# Substitutions in a helical minibinder against a clostridial HPt domain protein

The target was an HPt domain-containing protein from Clostridia: MEEQEMNEALRKKLLGAGVDLDSALERFMGNEGLYLRFAGRFLEDRNYEELLKAMEKGDTKAAFAAAHTLKGVSGNLSFNCLYGRVAAVVEPLRCGDLEAARKLLPELSGAFEEIRAVLEELKI

The starting design was a 66-residue minibinder: NPPTPEERAERQRKIEAQIKAIAKLIERLMRMLREAIRRGDKRRARKVRRLIEKAERLLRIKLHMS

Folding the sequences together gives this model.
């Protein structure tokens, strides 16, 4: 299995999307290919879509479960900008305050779309 | 009893250490796979490939923990 390496353009795009590459590579033992493979699998993660659906339905418990999982995976992949936005949404959901969470959702969505766009380039 | 901030921080350090340990294991297994392939040892290559698959599933699980 060939491992993908991180070129300068991709590195800059990941940094621009709020990825902490120093933390990411420390956690992945300096293995850029392994990191990129698992970061790319984030495109298959459904927690963002489940969060949006739950927020639309007013299902605060489902929204919390999706946001909590999304927070975990984004933190563990060092998606620090996304992690911060998700963490901000998790707390009002934990307290049952759906309206507060909805007010924070646009910033979360912006961060998610930025990282998704960079990761989509890995599929090419 | 909800966990304290210190307890949450300790849990996160443990998760991070586990991710790092699994990544290290996968690197070792990949080296073993390359060697088995180089030697033509099909039985070992199949066995190591299955271990890599298990380790990658575990890594995926740990990546979703918080």
């Amino acid at each position: 299995m060939e491992e993908q390496e991180m070129n300068e353009a991709l590195r800059k795009k990941l940094l621009g999307a709020g990825v902490d590459l120093d933390s990411a590579l420390e956690r992945f033992m300096g293995n850029e290919g392994l990191y990129l493979r698992f970061a790319g699998r984030f495109l298959e993660d459904r927690n963002y879509e489940e969060l949006l659906k739950a927020m639309e339905k007013g299902d605060t418990k489902a929204a919390f479960a999706a946001a909590h999982t999304l927070k975990g995976v984004s933190g563990n992949l060092s998606f620090n900008c996304l992690y911060g936005r998700v963490a901000a949404v998790v707390e009002p959901l934990r307290c049952g305050d759906l309206e507060a969470a909805r007010k924070l959702l646009p910033e979360l969505s912006g961060a998610f779309e930025e990282i998704r766009a960079v990761l989509e380039e890995l599929k090419i | 009893n909800p966990p304290t901030p210190e307890e949450r921080a300790e849990r996160q350090r443990k998760i991070e250490a586990q991710i790092k340990a699994i990544a290290k294991l996968i690197e070792r297994l990949m080296r073993m796979l390359r060697e088995a392939i180089r030697r033509g040892d099909k039985r070992r290559a199949r066995k190591v490939r299955r271990l890599i698959e298990k380790a990658e599933r575990l890594l995926r699980i740990k990546l979703h923990m918080s």

The site was mostly helical. The target's Phe28, Leu34, Phe38 and Leu77 formed a hydrophobic patch, bordered by Arg27, Arg37, Arg41, Asn76 and a loop carrying Met29 and Asn31. The binder's first helix ran past Arg27 and along that loop, while its second laid leucines on the patch and offered backbone hydrogen bonds to the target's Asn76.

All structures and binding effects described here came from computation rather than measurement. Each mutant was built on the best design so far, the incumbent, and compared with it.

## 1. A23F

Ala23, in the binder's first helix, rested against the target's Phe28. When A23F was introduced, the predicted complex was far weaker. The mutant could not be placed reliably on the target, so there were no new contacts to inspect. Most likely the helix lay too close to the target here to admit a ring.

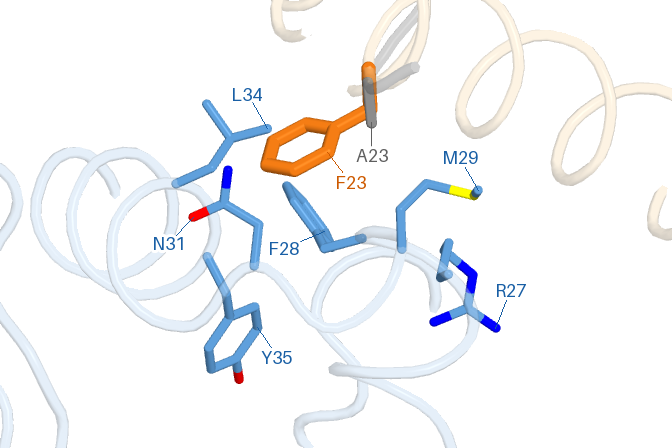
A23F laid onto the earlier design's pose, with the old side chain gray, the new one orange and target residues, including Phe28, Met29 and Leu34, blue. Dashes in these pictures mark polar contacts in a single prediction; the text follows the consensus of the predictions, so the two can differ.

## 2. M30Q

Further along the first helix, Met30 only grazed the target's Met1 and Arg37. The M30Q interface was predicted to be better than the starting one, and this mutant became the incumbent. Gln30 hydrogen-bonded to the target's Asn31, and binder Leu59 gained contact with target Leu34. An amide probably suited this polar edge better than a loosely engaged methionine.

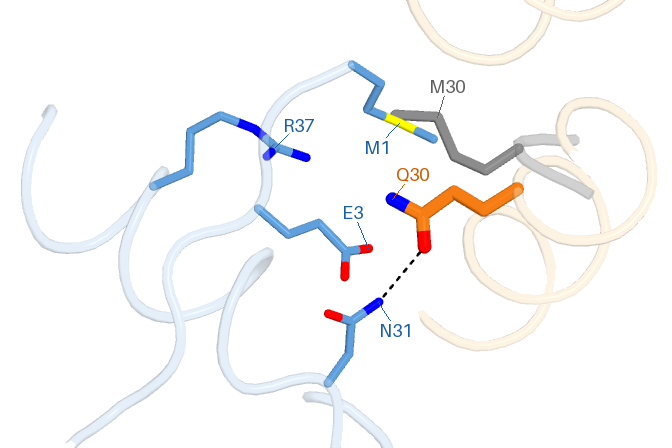
M30Q with the target's Met1, Glu3, Asn31 and Arg37.

## 3. R8E + R60F

The binder's Arg8, in the first helix, had no lasting partner, and Arg60, in the second, just brushed the target's Phe38. In the R8E + R60F variant, modelled recognition of the target was better, and both substitutions were carried forward.

Glu8 formed a salt bridge with the target's Lys71, while Phe60 lay against its Phe38 and Arg41. Binder Gln12, Lys20 and Glu56 lost their links to target Asn76, Met29 and Arg41, respectively. Removing positive charges near basic target residues plausibly helped, as could the added aromatic packing, but neither substitution could be credited alone.

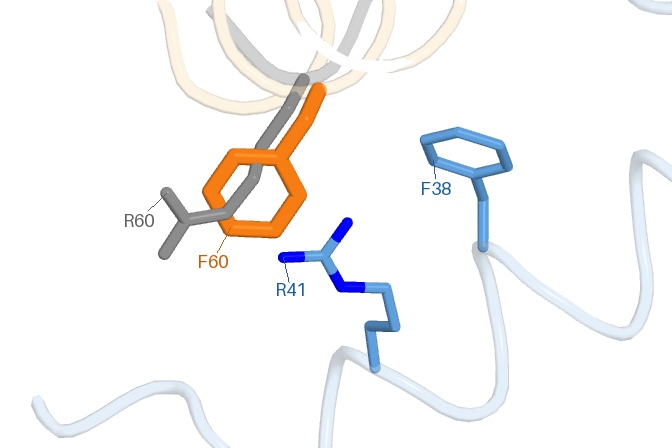
R60F with the target's Phe38 and Arg41.

## 4. K20Y

Lys20, in the binder's first helix, made a salt bridge with the target's Glu26 and leaned on its Arg27. The K20Y mutant was expected to bind less avidly than the incumbent. The tyrosine lay against target Arg27 and Met29, and binder Gln12 regained its hydrogen bond to target Asn76, but these apparently did not repay the lost charge pair.

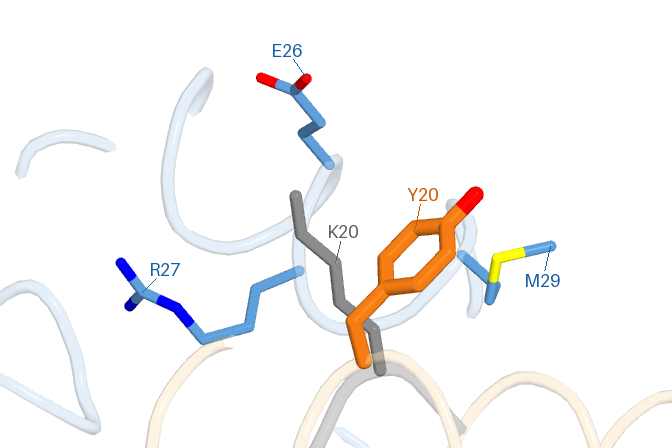
K20Y with the target's Glu26, Arg27 and Met29.

## 5. Q12E

In the incumbent, the first helix's Gln12 made only glancing contact with the target's Asn76. The prediction for Q12E was a probable wash, and it was not kept. Glu12 scarcely reached the target's Lys71 and Tyr83 and formed no salt bridge, so one marginal contact seemed to have replaced another.

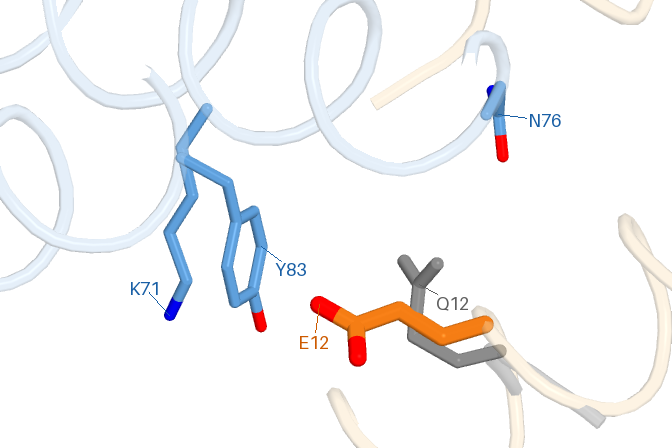
Q12E with the target's Lys71, Asn76 and Tyr83.

## 6. L63F

Leu63, near the end of the binder's second helix, nestled among the target's Phe28, Phe38, Asn76 and Leu77, its backbone hydrogen-bonded to that asparagine. In predicted binding, L63F made the design far inferior to the incumbent.

Phe63 kept the same partners. Binder Gln12 and His64 gained hydrogen bonds, and Ser66 moved from the target's His68 to its Gly72. These contacts did not explain so large a loss; perhaps a flat ring fitted poorly in a space suited to a branched side chain.

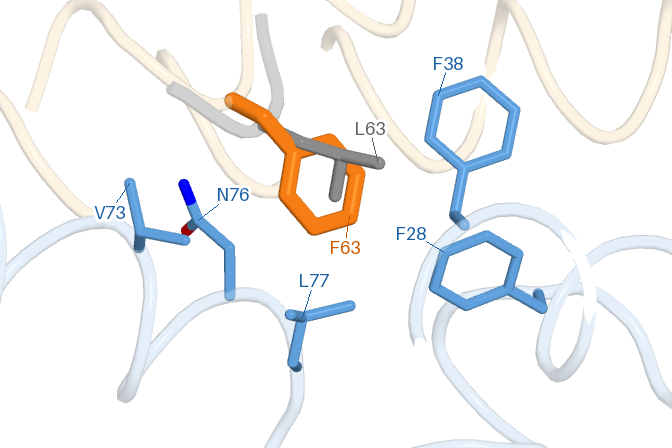
L63F with the target's Phe28, Phe38, Val73, Asn76 and Leu77.

## 7. E56W + F60V

On the binder's second helix, Glu56 paired with the target's Arg37 and touched its Phe38, while Phe60 covered target Phe38 and Arg41. When E56W + F60V was introduced, the computed complex was much weaker.

Trp56 spread over the target's Leu34, Arg37, Phe38 and Arg41, but the salt bridge was gone, and Val60 reached only Arg41. The binder's Leu63, His64 and Ser66 also lost contacts. The missing charge, the bulky indole and the reduced cover at position 60 could each have contributed.

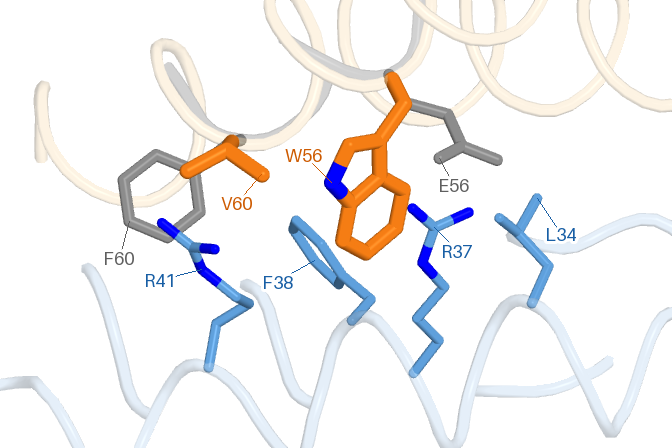
E56W + F60V with the target's Leu34, Arg37, Phe38 and Arg41.

## 8. K20E

This substitution reversed the charge of binder Lys20, which had engaged the target's Glu26 and Arg27. The K20E interface was predicted to be worse than the incumbent's. Glu20 only skimmed target Arg27 and Met29, and may have been repelled by Glu26. Since tyrosine had also fared worse, the lysine's salt bridge was probably what mattered.

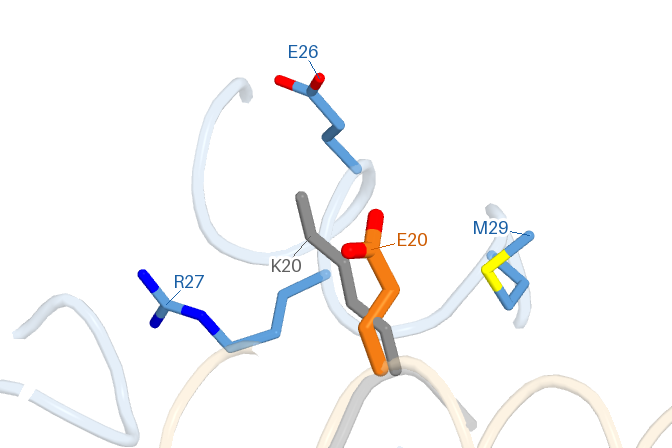
K20E with the target's Glu26, Arg27 and Met29.

## 9. E27A

The binder's Glu27, in the first helix, had hydrogen-bonded to the target's Asn31 in the starting design but had no stable partner in the incumbent. In the E27A variant, predicted recognition was intact. Alanine made no lasting contact either, suggesting that the glutamate had been contributing little. The incumbent stayed.

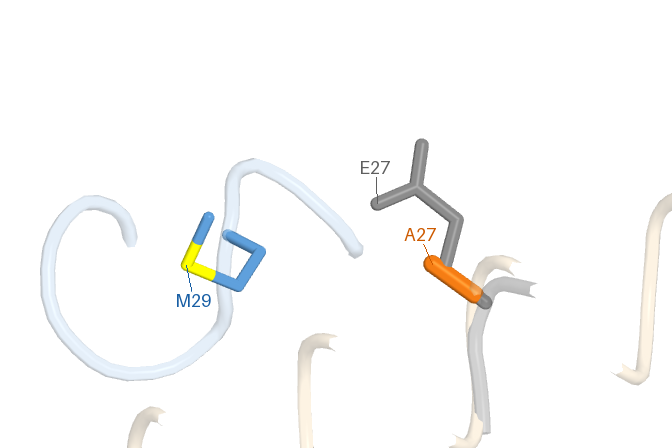
E27A with the target's Met29.

## 10. E27N

The same unengaged binder Glu27 was changed to asparagine. The E27N mutant was expected to bind far more avidly than the incumbent, and took its place.

Asn27 hydrogen-bonded to the backbone of the target's Met29 and to its Asn31, and binder Ala23 now touched Met29 as well. Simply removing the charge with alanine had made no real difference, so the gain probably came from a short amide with the reach and geometry to bond to this loop.

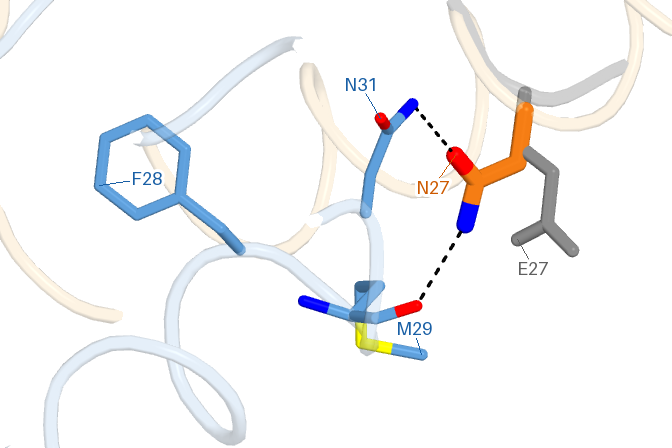
E27N with the target's Phe28, Met29 and Asn31.

## 11. E8D

In the new incumbent, binder Glu8 hydrogen-bonded to the target's His68 and formed salt bridges with its Lys71 and Arg94. E8D was computed to be a probable wash and was not adopted. Asp8 held His68 and Arg94 but lost Lys71, while the binder's Pro3 settled against target Phe64 and His68, and its Pro5 against Arg94. Either acid seemed to suit this basic corner.

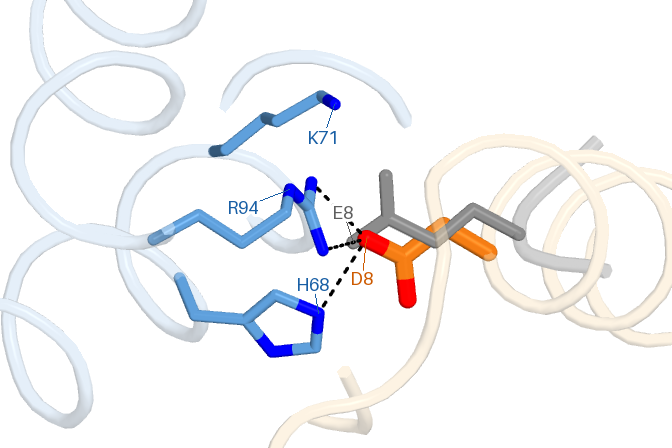
E8D with the target's His68, Lys71 and Arg94.

## 12. I19V

Ile19, in the binder's first helix, lay against the target's Arg27 and Asn76. In modelled binding, I19V left the design on par with the incumbent, which was retained. Valine kept the arginine contact and gave up the asparagine, so the extra reach of isoleucine appeared dispensable.

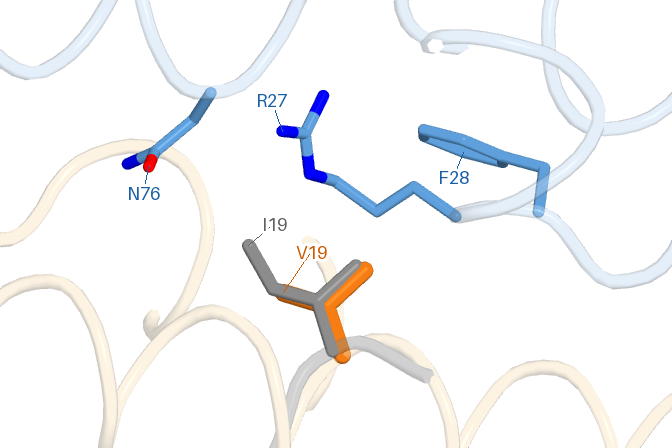
I19V with the target's Arg27, Phe28 and Asn76.

## 13. E16D

A turn earlier, binder Glu16 lay along the target's Arg27 and formed a salt bridge with it. When E16D was introduced, the predicted complex was about as tight, and the incumbent stood. Asp16 preserved the bridge without the packing, and binder Lys24 lost touch with target Met29. The charge pair evidently tolerated a shorter side chain.

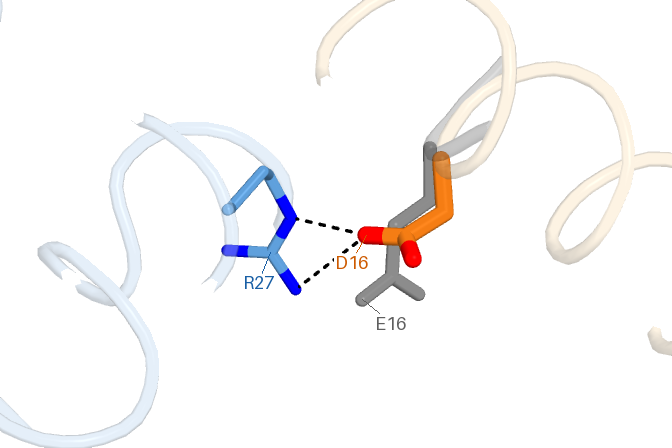
E16D with the target's Arg27.

## 14. L59W

Leu59, in the binder's second helix, sat on the target's Leu34 and Phe38. The L59W interface was computed to be far worse than the incumbent's. Trp59 kept Phe38 but traded Leu34 for target Phe28. Binder Ile19 also reached Phe28, whereas Leu63 lost it, and binder Glu56 and Lys24 came away from target Phe38 and Met29, respectively. The indole probably crowded its neighbours out of their packing.

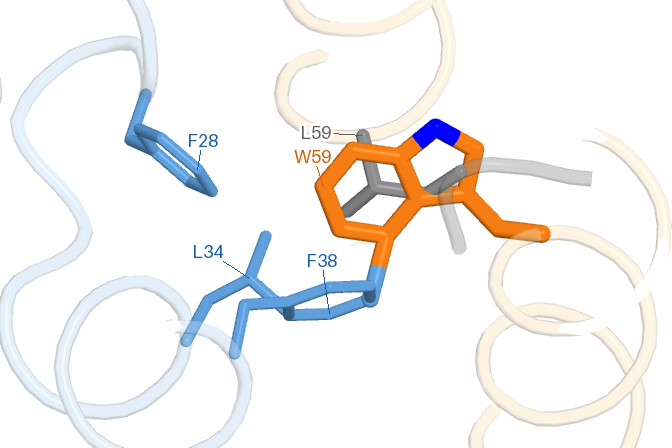
L59W with the target's Phe28, Leu34 and Phe38.

## 15. L63W

Tryptophan replaced binder Leu63, which had contacted the target's Phe28, Phe38, Asn76 and Leu77. In the L63W variant, predicted recognition was poorer. Trp63 left Phe28 and Phe38 for the target's Phe42 and Val73, hydrogen-bonding to the valine's backbone. It still touched Asn76 and Leu77, but its own backbone bond to Asn76 was lost. This alternative seat may explain why it cost less than phenylalanine.

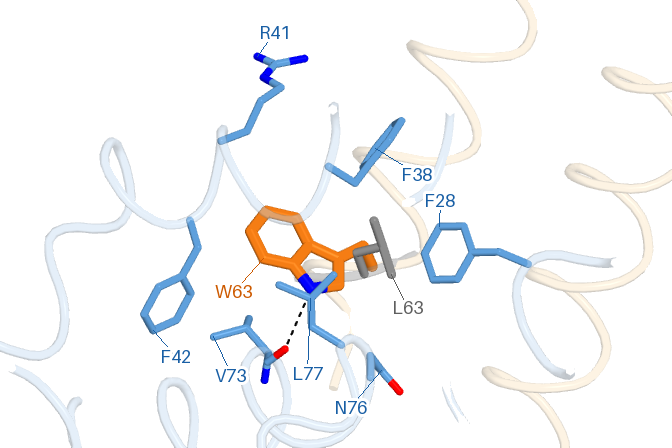
L63W with target residues including Phe28, Phe38, Phe42, Val73 and Asn76.

## 16. A23K

The binder's Ala23 was by now tucked against the target's Phe28 and Met29. The A23K mutant was expected to bind far less avidly than the incumbent. Lys23 kept those neighbours and reached target Arg27, hydrogen-bonding to its backbone, but the binder shifted, and its Glu16 and Ile19 lost their hold on that arginine. As with phenylalanine, there seemed to be no room for a large side chain.

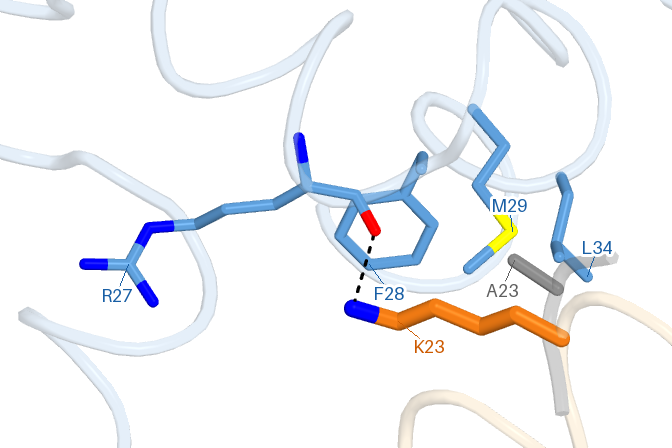
A23K with the target's Arg27, Phe28, Met29 and Leu34.

## 17. L63G

This substitution removed the binder's Leu63 side chain from among the target's Phe28, Phe38, Asn76 and Leu77. The prediction for L63G was a probable impairment. Gly63 retained only the backbone hydrogen bond to Asn76, and binder Glu56 and His64 lost packing too. Glycine presumably left the patch uncovered and may have loosened the helix. With both larger and smaller residues faring worse, leucine's shape appeared to matter.

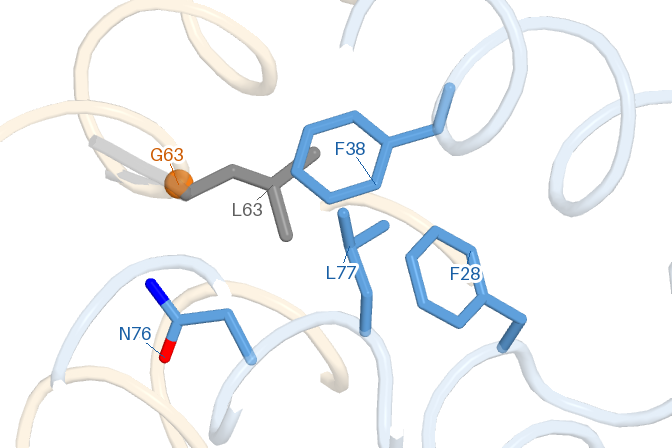
L63G with the target's Phe28, Phe38, Asn76 and Leu77.

## 18. H64A

His64, at the end of the binder's second helix, rested on the target's Val73. In computed binding, H64A left the design level with the incumbent, and it was not kept. Ala64 only brushed the target's Thr69, Val73 and Asn76, but binder Met65 gained contact with target Phe38, Arg41 and Phe42, which may have compensated.

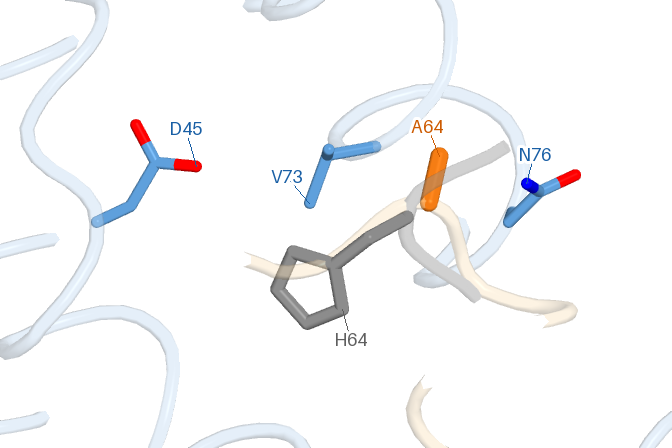
H64A with the target's Asp45, Val73 and Asn76.

## The best design

The best design overall carried R8E + E27N + M30Q + R60F: NPPTPEEEAERQRKIEAQIKAIAKLINRLQRMLREAIRRGDKRRARKVRRLIEKAERLLFIKLHMS

It was predicted to bind far better than the starting design, and its interface was modelled with confidence.

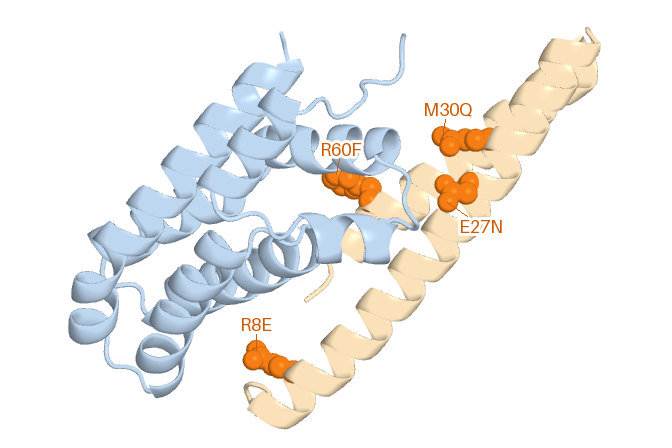
The final complex, with the target pale blue, the binder pale orange and the side chains that differ from the start as orange spheres.

## What this target wants from a binder

The predictions favored a closely fitted hydrophobic centre: leucines at binder positions 59 and 63 on the target's Phe28, Leu34, Phe38 and Leu77 patch, and a small alanine at 23 against its Phe28 and Met29. Along the target's loop they favored neutral amides, with binder Asn27 and Gln30 both bonding to target Asn31, and Asn27 also to the Met29 backbone.

At the rim they favored complementary charges, most clearly lysine at 20 opposite the target's Glu26. Either acid served at 16, facing target Arg27, and at 8, beside target His68, Lys71 and Arg94. Glutamate at 56 and phenylalanine at 60 appeared to suit the target's Arg37, Phe38 and Arg41, although the evidence for them, as for introducing an acid at 8, came only from paired substitutions. Binder positions 12, 19 and 64 tolerated the changes tried.

The predictions argued against bulk at 23 or 59, an aromatic ring or glycine at 63, and loss of the positive charge at 20. Larger side chains often found new contacts, but in the centre of this site they lowered predicted binding nonetheless.